Designing a minibinder against a BrnT family toxin

How can a helix, whose backbone hydrogen bonds are mostly spent on itself, hold a surface that is part greasy and part polar? That is the problem posed by this BrnT family toxin from Alphaproteobacteria, where a strand, its neighboring loops and the end of the chain mix hydrophobic side chains with exposed peptide groups. The binder is a 94-residue helical protein. Every structure and binding effect described here is computed, not measured.

The target sequence: MLEWDENKSRKCLEDQGFDFSIAYDFDFTTAVIFTDDRKDYGEIRYKAFNMIGIVLYNVVFTRRGENIRIISIRRVHKKEGKHYGF

The starting binder: MSEEEEVRRVREALEAIVERYERQMRELVNTGEFADANDAFNRAQRIMMELRRAARKLVEGGSPAVQEVMREILRAAFARFNRYKEQIMRRFDQ

This is the structural model for those sequences.
């Protein structure tokens, strides 16, 4: 279902205090999602915003067949969140 | 105003906001012309974002009960709006 680069997940844990496994708690169905139109990666990237608990996250992902590949996750501050309606 | 009256008024206002943006989604489904699939996706998503922004502004500073009403209404609305988005995106399937 979800997949990711373990090195990037570990770095996220070191830098931010959580790893990519928190994406299992992320609700993609109620997220605000936009595409990144750049095709120099060979695949379309999506930027998704939604709450997990009381914290707003931005999850960047691509689709790999039936799987979602997580590229990055970051916390989103309230000022930026208001822009997306959070 | 009592909390019950506040919640009732806010619910009515939120439902009106949802109806307004739902009309925009239906127009996009029925008459939308898109440069490509990414354009279609992002235009549908912008309507959904603007709905969330309008709802958030309406309930800003409101009670926990009002905030919960917003979450309830937006969850139901996003379920419907995602189906409209899927309908739009089928134009780009093989």
């Amino acid at each position: 279902m979800l997949e990711w680069d373990e090195n990037k997940s570990r770095k996220c844990l070191e830098d931010q205090g959580f790893d990519f496994s928190i994406a299992y708690d992320f609700d993609f169905t109620t997220a605000v999602i936009f595409t990144d139109d750049r095709k120099d990666y060979g695949e379309i990237r999506y930027k998704a915003f939604n709450m997990i608990g009381i914290v707003l996250y931005n999850v960047v992902f691509t689709r790999r067949g039936e799987n979602i590949r997580i590229i990055s996750i970051r916390r989103v501050h309230k000022k930026e969140g208001k822009h997306y309606g959070f | 105003m009592s909390e019950e009256e506040e919640v009732r008024r806010v619910r009515e206002a939120l439902e009106a906001i949802v109806e307004r943006y739902e009309r925009q989604m239906r127009e996009l489904v029925n008459t939308g012309e898109f440069a490509d699939a990414n354009d279609a996706f992002n235009r549908a998503q912008r309507i959904m974002m603007e709905l969330r922004r309008a709802a958030r502004k309406l309930v800003e500073g409101g009670s926990p009960a009002v905030q919960e009403v917003m979450r309830e209404i937006l969850r139901a609305a996003f379920a419907r709006f995602n189906r409209y988005k899927e309908q739009i995106m089928r134009r780009f399937d093989q």

Binder helix 2 lies across the target's strand at V32 to T35 and reaches its tail at H83 to F86, while binder helix 3 meets the loop at T29 and T30. Each variant is made from the best design so far and compared with it.

1. Binder R75, in helix 3, only grazes target T30. Is R75K something I'd regret ordering, going by predicted binding? No, the prediction improves. K75 packs against T30, perhaps because the slimmer lysine settles beside the threonine more easily while keeping the positive charge. The change is carried forward.

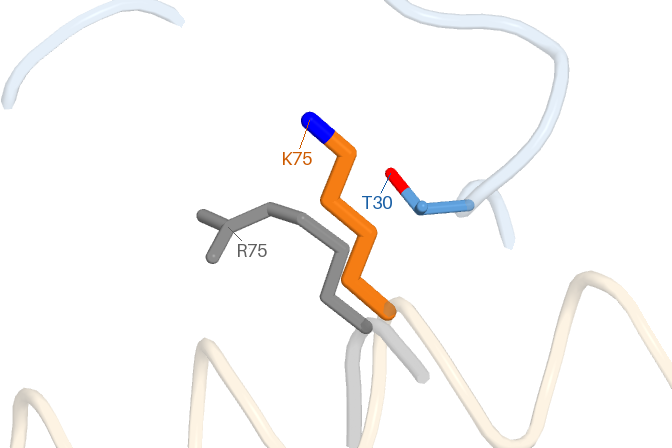
R75K beside target T30, with the old side chain in gray, the new one in orange and the target's residues in blue. Each close-up shows one of several predicted models, with close polar atoms joined by dashes; the description keeps to bonds found in a majority of the models.

2. In binder helix 2, R53 hydrogen-bonds to the backbone of target H83 and rests on G85, while R56 lies against target G85 and F86. Do R53K and R56F together send predicted binding up, down or leave it flat? Down, a long way. The variant has no reliable docked position. Lysine offers fewer hydrogen-bond donors than arginine and phenylalanine offers none, which may loosen the hold on the tail, though the two effects cannot be separated here.

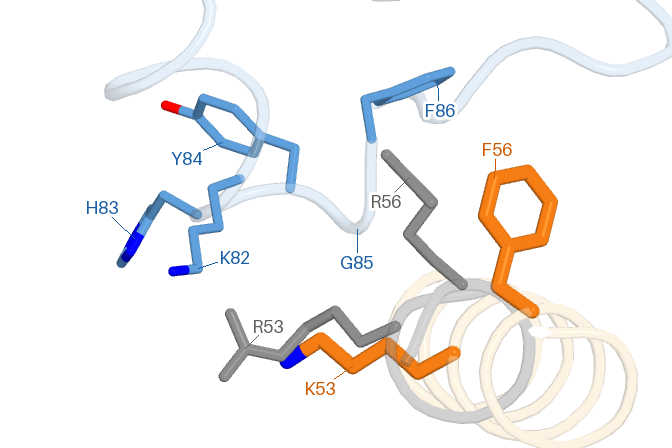
R53K and R56F with target residues K82 to F86.

3. Binder N42, in helix 2, sits on target F34 and hydrogen-bonds to both the backbone and side chain of T35; binder R46, a turn along, just brushes F34. Could you assess whether N42K with R46Y makes a better or a worse binder? A far worse one, by prediction, with no dependable placement on the target. Losing the short amide that pairs with T35 is a plausible cause, but the new tyrosine could also contribute.

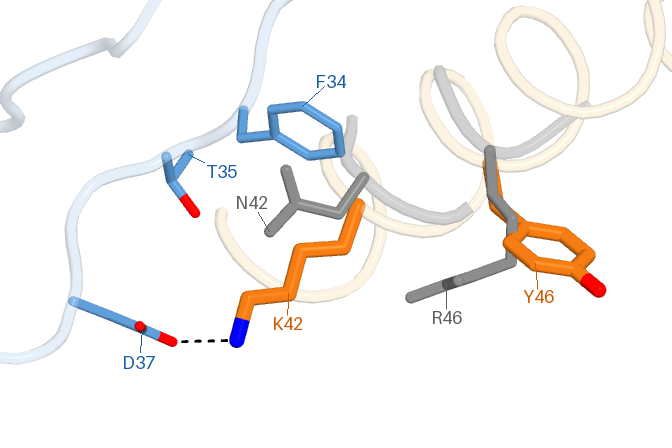
N42K and R46Y near target F34, T35 and D37.

4. Binder Q45 hydrogen-bonds to the backbone of target I33 and packs against I33 and F34. Further along helix 2, R52 bonds to the backbone of target T30 and leans on G85 and F86. Would Q45R with R52V be a step backward? Yes, a large one in the model, which no longer settles on a complex. Arginine may be too long for the space over the strand, and valine's side chain cannot hydrogen-bond. Either could be responsible.

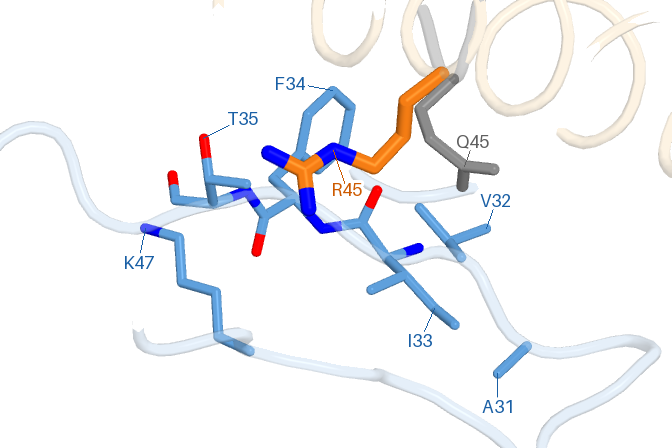
Q45R near target A31 to T35 and K47, with the variant laid onto the earlier design's pose.

5. Binder N42 bonds to target T35, and N82, in binder helix 3, bonds to the backbone of target T29. Would I regret ordering N42F with N82L? Probably, since predicted binding falls steeply and the docking becomes uncertain. Both changes replace an amide with a hydrocarbon, which may leave polar target groups covered but without partners.

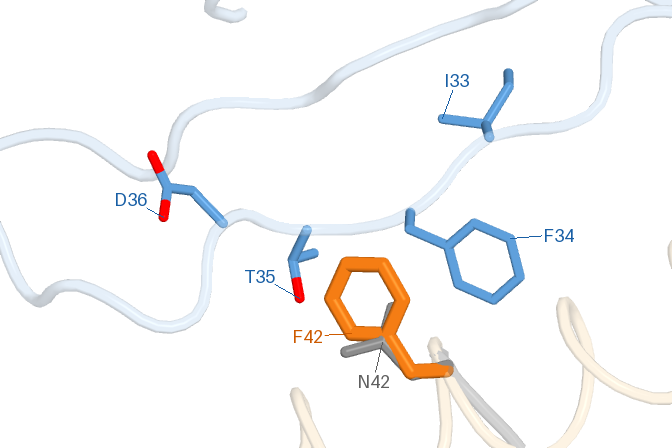
N42F near target I33 to D36, with the variant superposed on the earlier design's pose.

6. Binder N38, in helix 2, packs against target T35, and binder R52 spans the target's T30 loop and tail. Up, down or flat: what do N38L and R52V do to computed binding? Sharply down, and no trustworthy arrangement emerges. R52V has now appeared in two heavy losses, which casts suspicion on valine there, although it has had a companion each time.

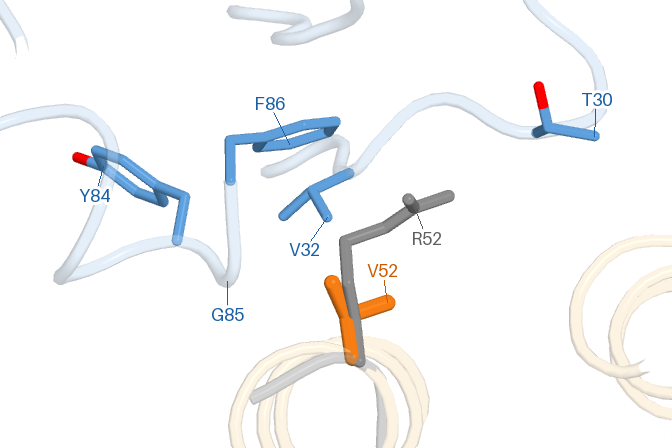
R52V near target T30, V32 and Y84 to F86, with the variant placed on the earlier design's pose.

7. Binder R53 bonds to the backbone of target H83 and touches G85. Does R53K alone make a better or a worse binder? A worse one, according to the prediction. K53 still rests on G85, but the bond to H83 is gone, suggesting that arginine's reach and broad guanidinium group matter more than charge alone. The loss is milder than in variant 2, so R56F probably did harm there too.

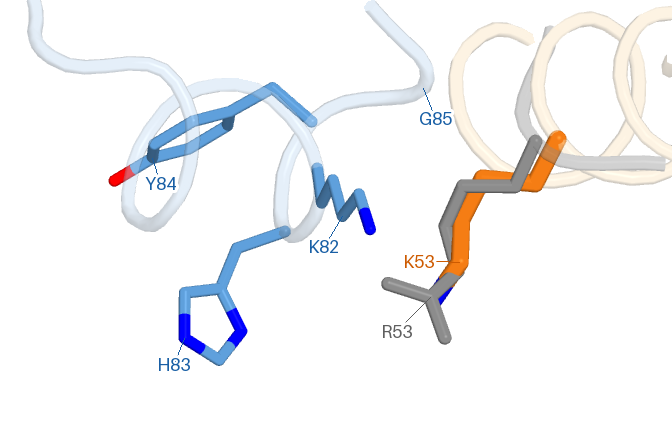
R53K with target K82, H83, Y84 and G85.

8. Binder F41, in helix 2, nestles among target I33, F34, T35 and Y46, and binder Q45 bonds to the I33 backbone. Would F41N with Q45M set the design back? Yes, modelled binding worsens greatly, and the binder finds no convincing position. The pair removes both an aromatic ring from a largely hydrophobic patch and a hydrogen-bonding group from the strand, so the cost may come from either or both.

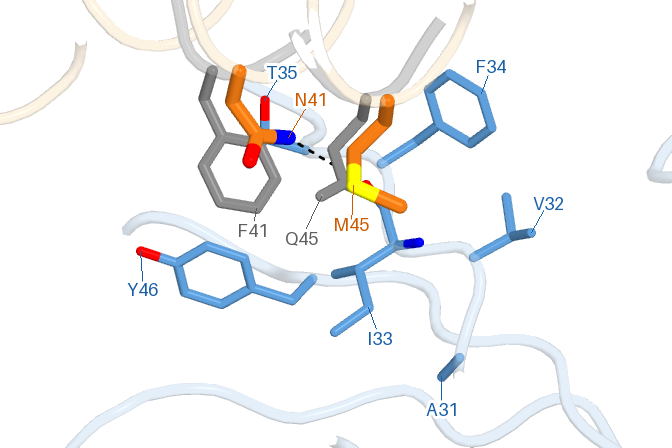
Q45M and F41N with target A31 to T35 and Y46.

9. Binder N38 touches target T35, while binder Q45 lies on I33 and F34 and bonds to the I33 backbone. Is N38Q with Q45E an order I'd regret? Probably; expected binding is much poorer, and the complex is ill defined. Glutamate has nearly glutamine's shape but cannot ordinarily donate a hydrogen bond, and its charge is costly to bury. That makes Q45E the likelier culprit, though it is not isolated.

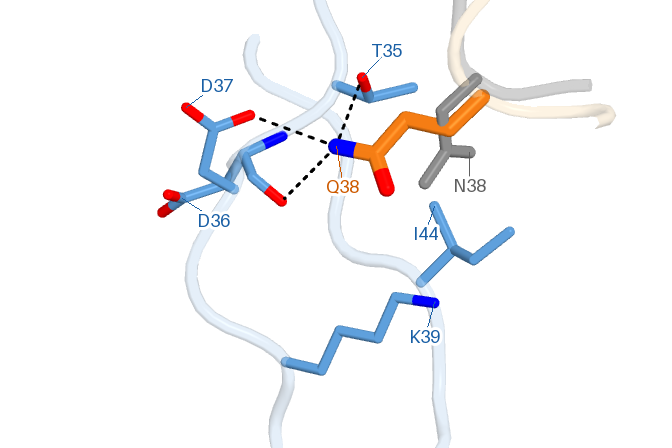
N38Q near target T35, D36, D37, K39 and I44.

10. Binder R52 bonds to the backbone of target T30 and contacts G85 and F86, and F78, in binder helix 3, packs against T30. Is predicted binding up, down or flat with R52N and F78W? Up. N52 packs on target V32 and hydrogen-bonds to the G85 backbone. W78 keeps the T30 contact and adds a bond to the backbone of target A31, something an indole NH can offer and a phenyl ring cannot. Binder R53 also gains a bond to the backbone of target K82. Better pairing with the target's backbone probably explains the gain, which belongs to the two changes jointly. Both are kept.

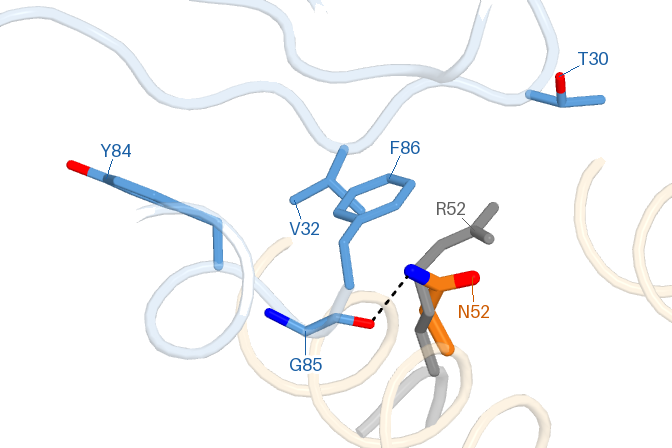
R52N with target T30, V32 and Y84 to F86.

11. Binder N52 now touches target V32 and bonds to G85, while binder R53 bonds to the backbones of K82 and H83 and makes a backbone-to-backbone bond with G85. Would you judge the binder better or worse with N52R and R53K? Worse, as computed. R52 recovers its old contacts with target T30, G85 and F86, but K53 merely rests on G85, without any of those hydrogen bonds. This echoes variant 7, so the lysine probably accounts for at least part of the loss.

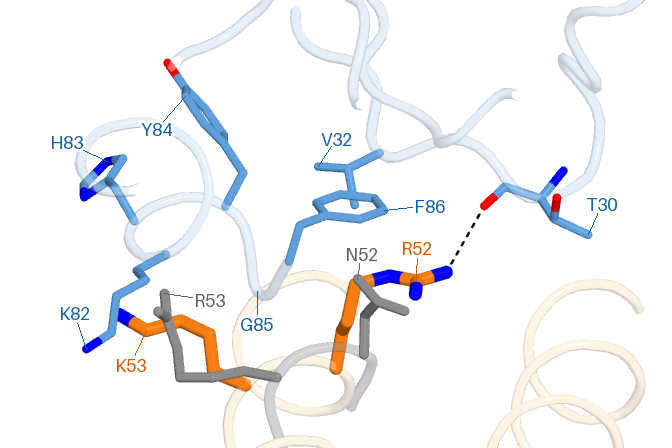
N52R and R53K with target T30, V32 and K82 to F86.

12. Binder R56 lies against F86, the target's last residue. Would R56D be a step backward? Yes, a big one: predicted binding drops and no credible pose remains. Aspartate is probably too short to cover the ring, and its negative charge may be unwelcome near the chain's terminal carboxylate. A preference for a long, positive side chain would also fit the result with R56F.

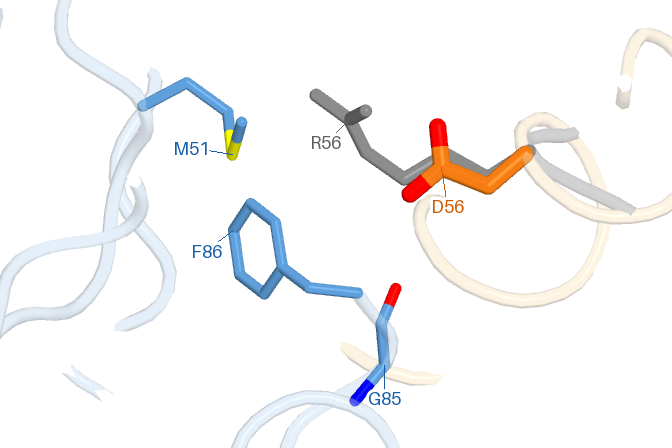
R56D near target M51, G85 and F86, with the variant overlaid on the earlier design's pose.

13. Binder N38 by now only skims target T35 and I44, while binder Q45 still bonds to the I33 backbone and packs on I33 and F34. Would I be sorry to have ordered N38K with Q45S? No, predicted binding improves. K38 packs against T35, and S45 keeps the I33 backbone bond and the F34 contact with a much smaller side chain. A compact hydroxyl may let the helix sit more comfortably on the strand, but neither change can claim the gain alone. Both go forward.

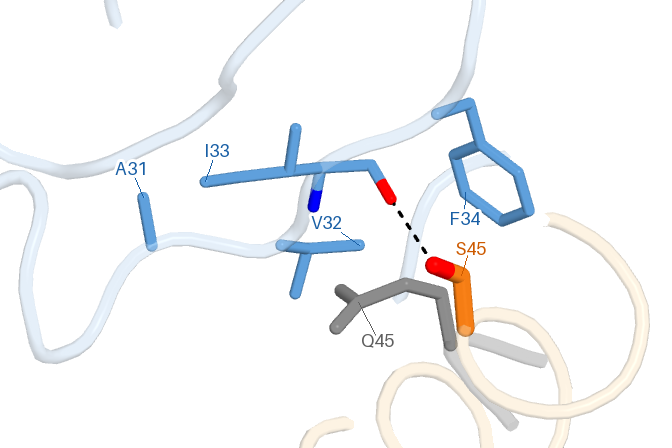
Q45S with target A31, V32, I33 and F34.

14. Binder S45 bonds to target I33 and touches F34, and M49, a turn further along helix 2, packs among target V32, F34 and Y84. Which way does modelled binding go with S45P and M49K: up, down or flat? Far down. P45 touches I33 and F34 but loses the hydrogen bond. K49 stays on Y84 and bonds to the H83 backbone, yet leaves V32 and F34, and binder N52 loses V32 as well. Proline probably strains the helix, while lysine's charge seems ill suited to this greasy patch.

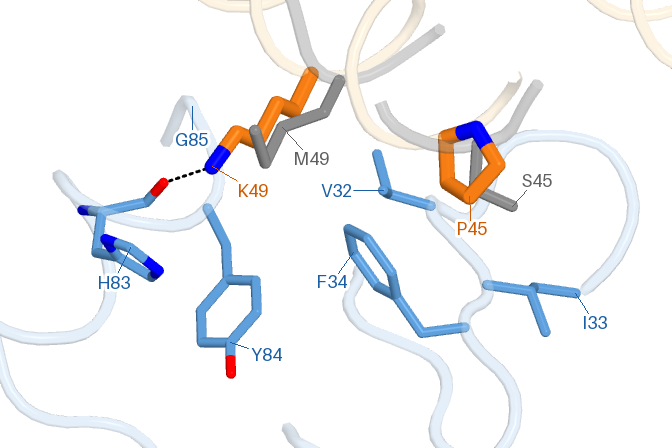
M49K and S45P with target V32 to F34 and H83 to G85.

15. Binder K38 rests on target T35. Does K38L give a better or a worse binder? Neither; the prediction stays comparable, and lysine is retained. L38 touches target I44 as well as T35, to no evident benefit, so the positive charge looks dispensable. Tolerance of leucine here also points toward R52V as the trouble in variant 6, although the surrounding design has since changed.

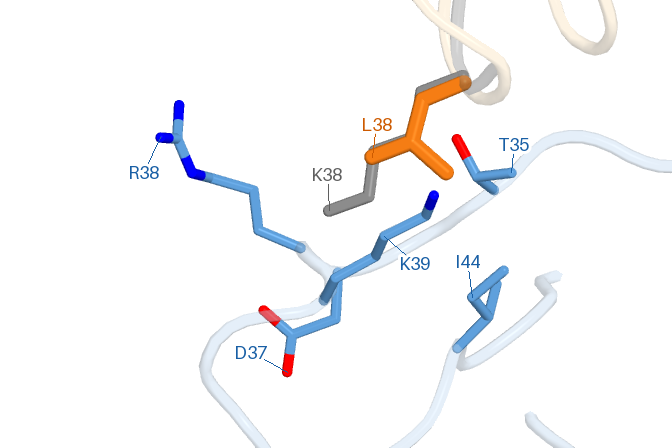
K38L with target T35, D37, R38, K39 and I44.

16. Binder N42 sits on target F34 and bonds to T35, whereas K85, in binder helix 3, scarcely reaches target I33. Would N42H with K85Q be a step backward? Yes, predicted binding is far weaker, and the binder's placement is unresolved. Histidine can hydrogen-bond, but its ring may not fit where the small amide does. Every variant replacing N42 has fared badly, though always with a second change alongside.

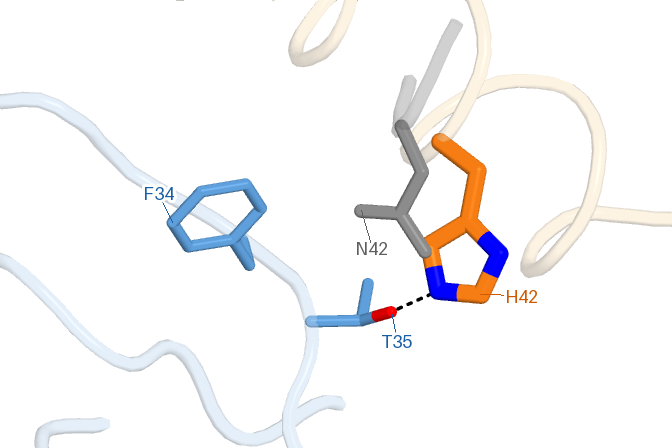
N42H beside target F34 and T35.

17. Binder K38 has target T35 as its packing partner. Is K38Y something I'd regret ordering? Not really; computed binding is about the same, and the best design so far stands. Y38 spreads over target T35, K39 and I44. Those added contacts bring no clear gain, perhaps because they lie at the rim of the interface.

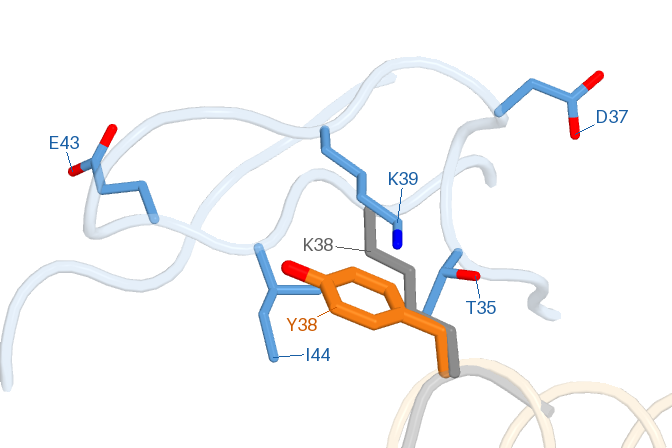
K38Y with target T35, D37, K39, E43 and I44.

18. Binder K38 packs on target T35, and binder N82 by now makes only glancing contact with target T29. Up, down or flat for K38I with N82S? Flat, as predicted binding goes, so neither is adopted. I38 touches target T35, D36 and D37, while S82 has no lasting contact. Binder N42 gains packing on T35 and loses its bond to that side chain, but keeps the one to the backbone. Small gains and losses may cancel, or these contacts may simply matter little.

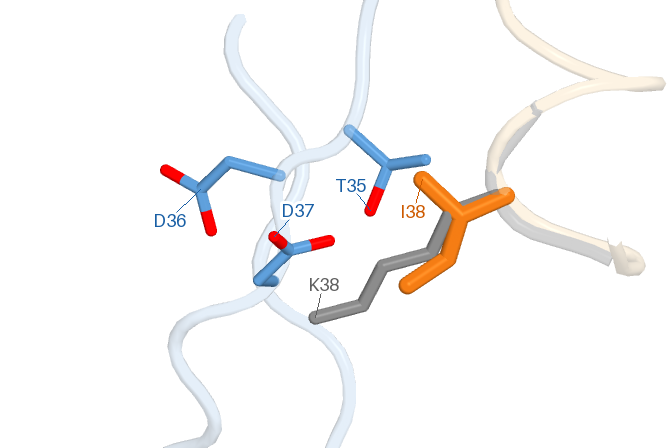
K38I with target T35, D36 and D37.

The best design overall is variant 13, which carries N38K, Q45S, R52N, R75K and F78W. Its modelled interface is confident, and it is predicted to bind far better than the starting design.

Its sequence: MSEEEEVRRVREALEAIVERYERQMRELVNTGEFADAKDAFNRASRIMMELNRAARKLVEGGSPAVQEVMREILKAAWARFNRYKEQIMRRFDQ

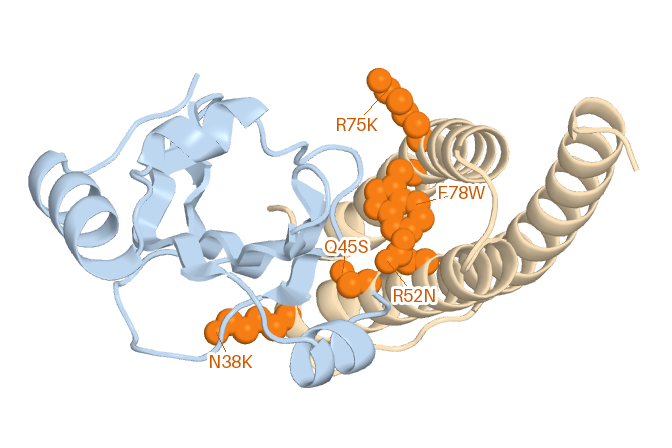
The whole final complex, with the target in pale blue, the binder in pale orange and the side chains that differ from the start as orange spheres.

So what does this target want from a binder? The predictions favor hydrophobic packing on its strand, surrounded by side chains that hydrogen-bond to its backbone. Binder F41 supplies an aromatic ring for target I33, F34 and Y46, and M49 a flexible, uncharged chain for V32, F34 and Y84. Small polar residues, N42 and S45, pair with the backbones of target T35 and I33. At the target's tail, the favored arrangement is a short amide at binder position 52 and arginines at 53 and 56. Over the target's T30 loop, it is lysine at 75 and tryptophan at 78, whose ring both packs and donates a hydrogen bond. Binder position 38 accepts varied side chains, and 82 appears to contribute little in the final design.

The clearest things to avoid, by these predictions, are lysine at binder position 53 and aspartate at 56. Paired changes also argue, less firmly, against larger residues at 42, against charge, methionine or proline at 45, against lysine at 49 or valine at 52, and against removing the ring at 41.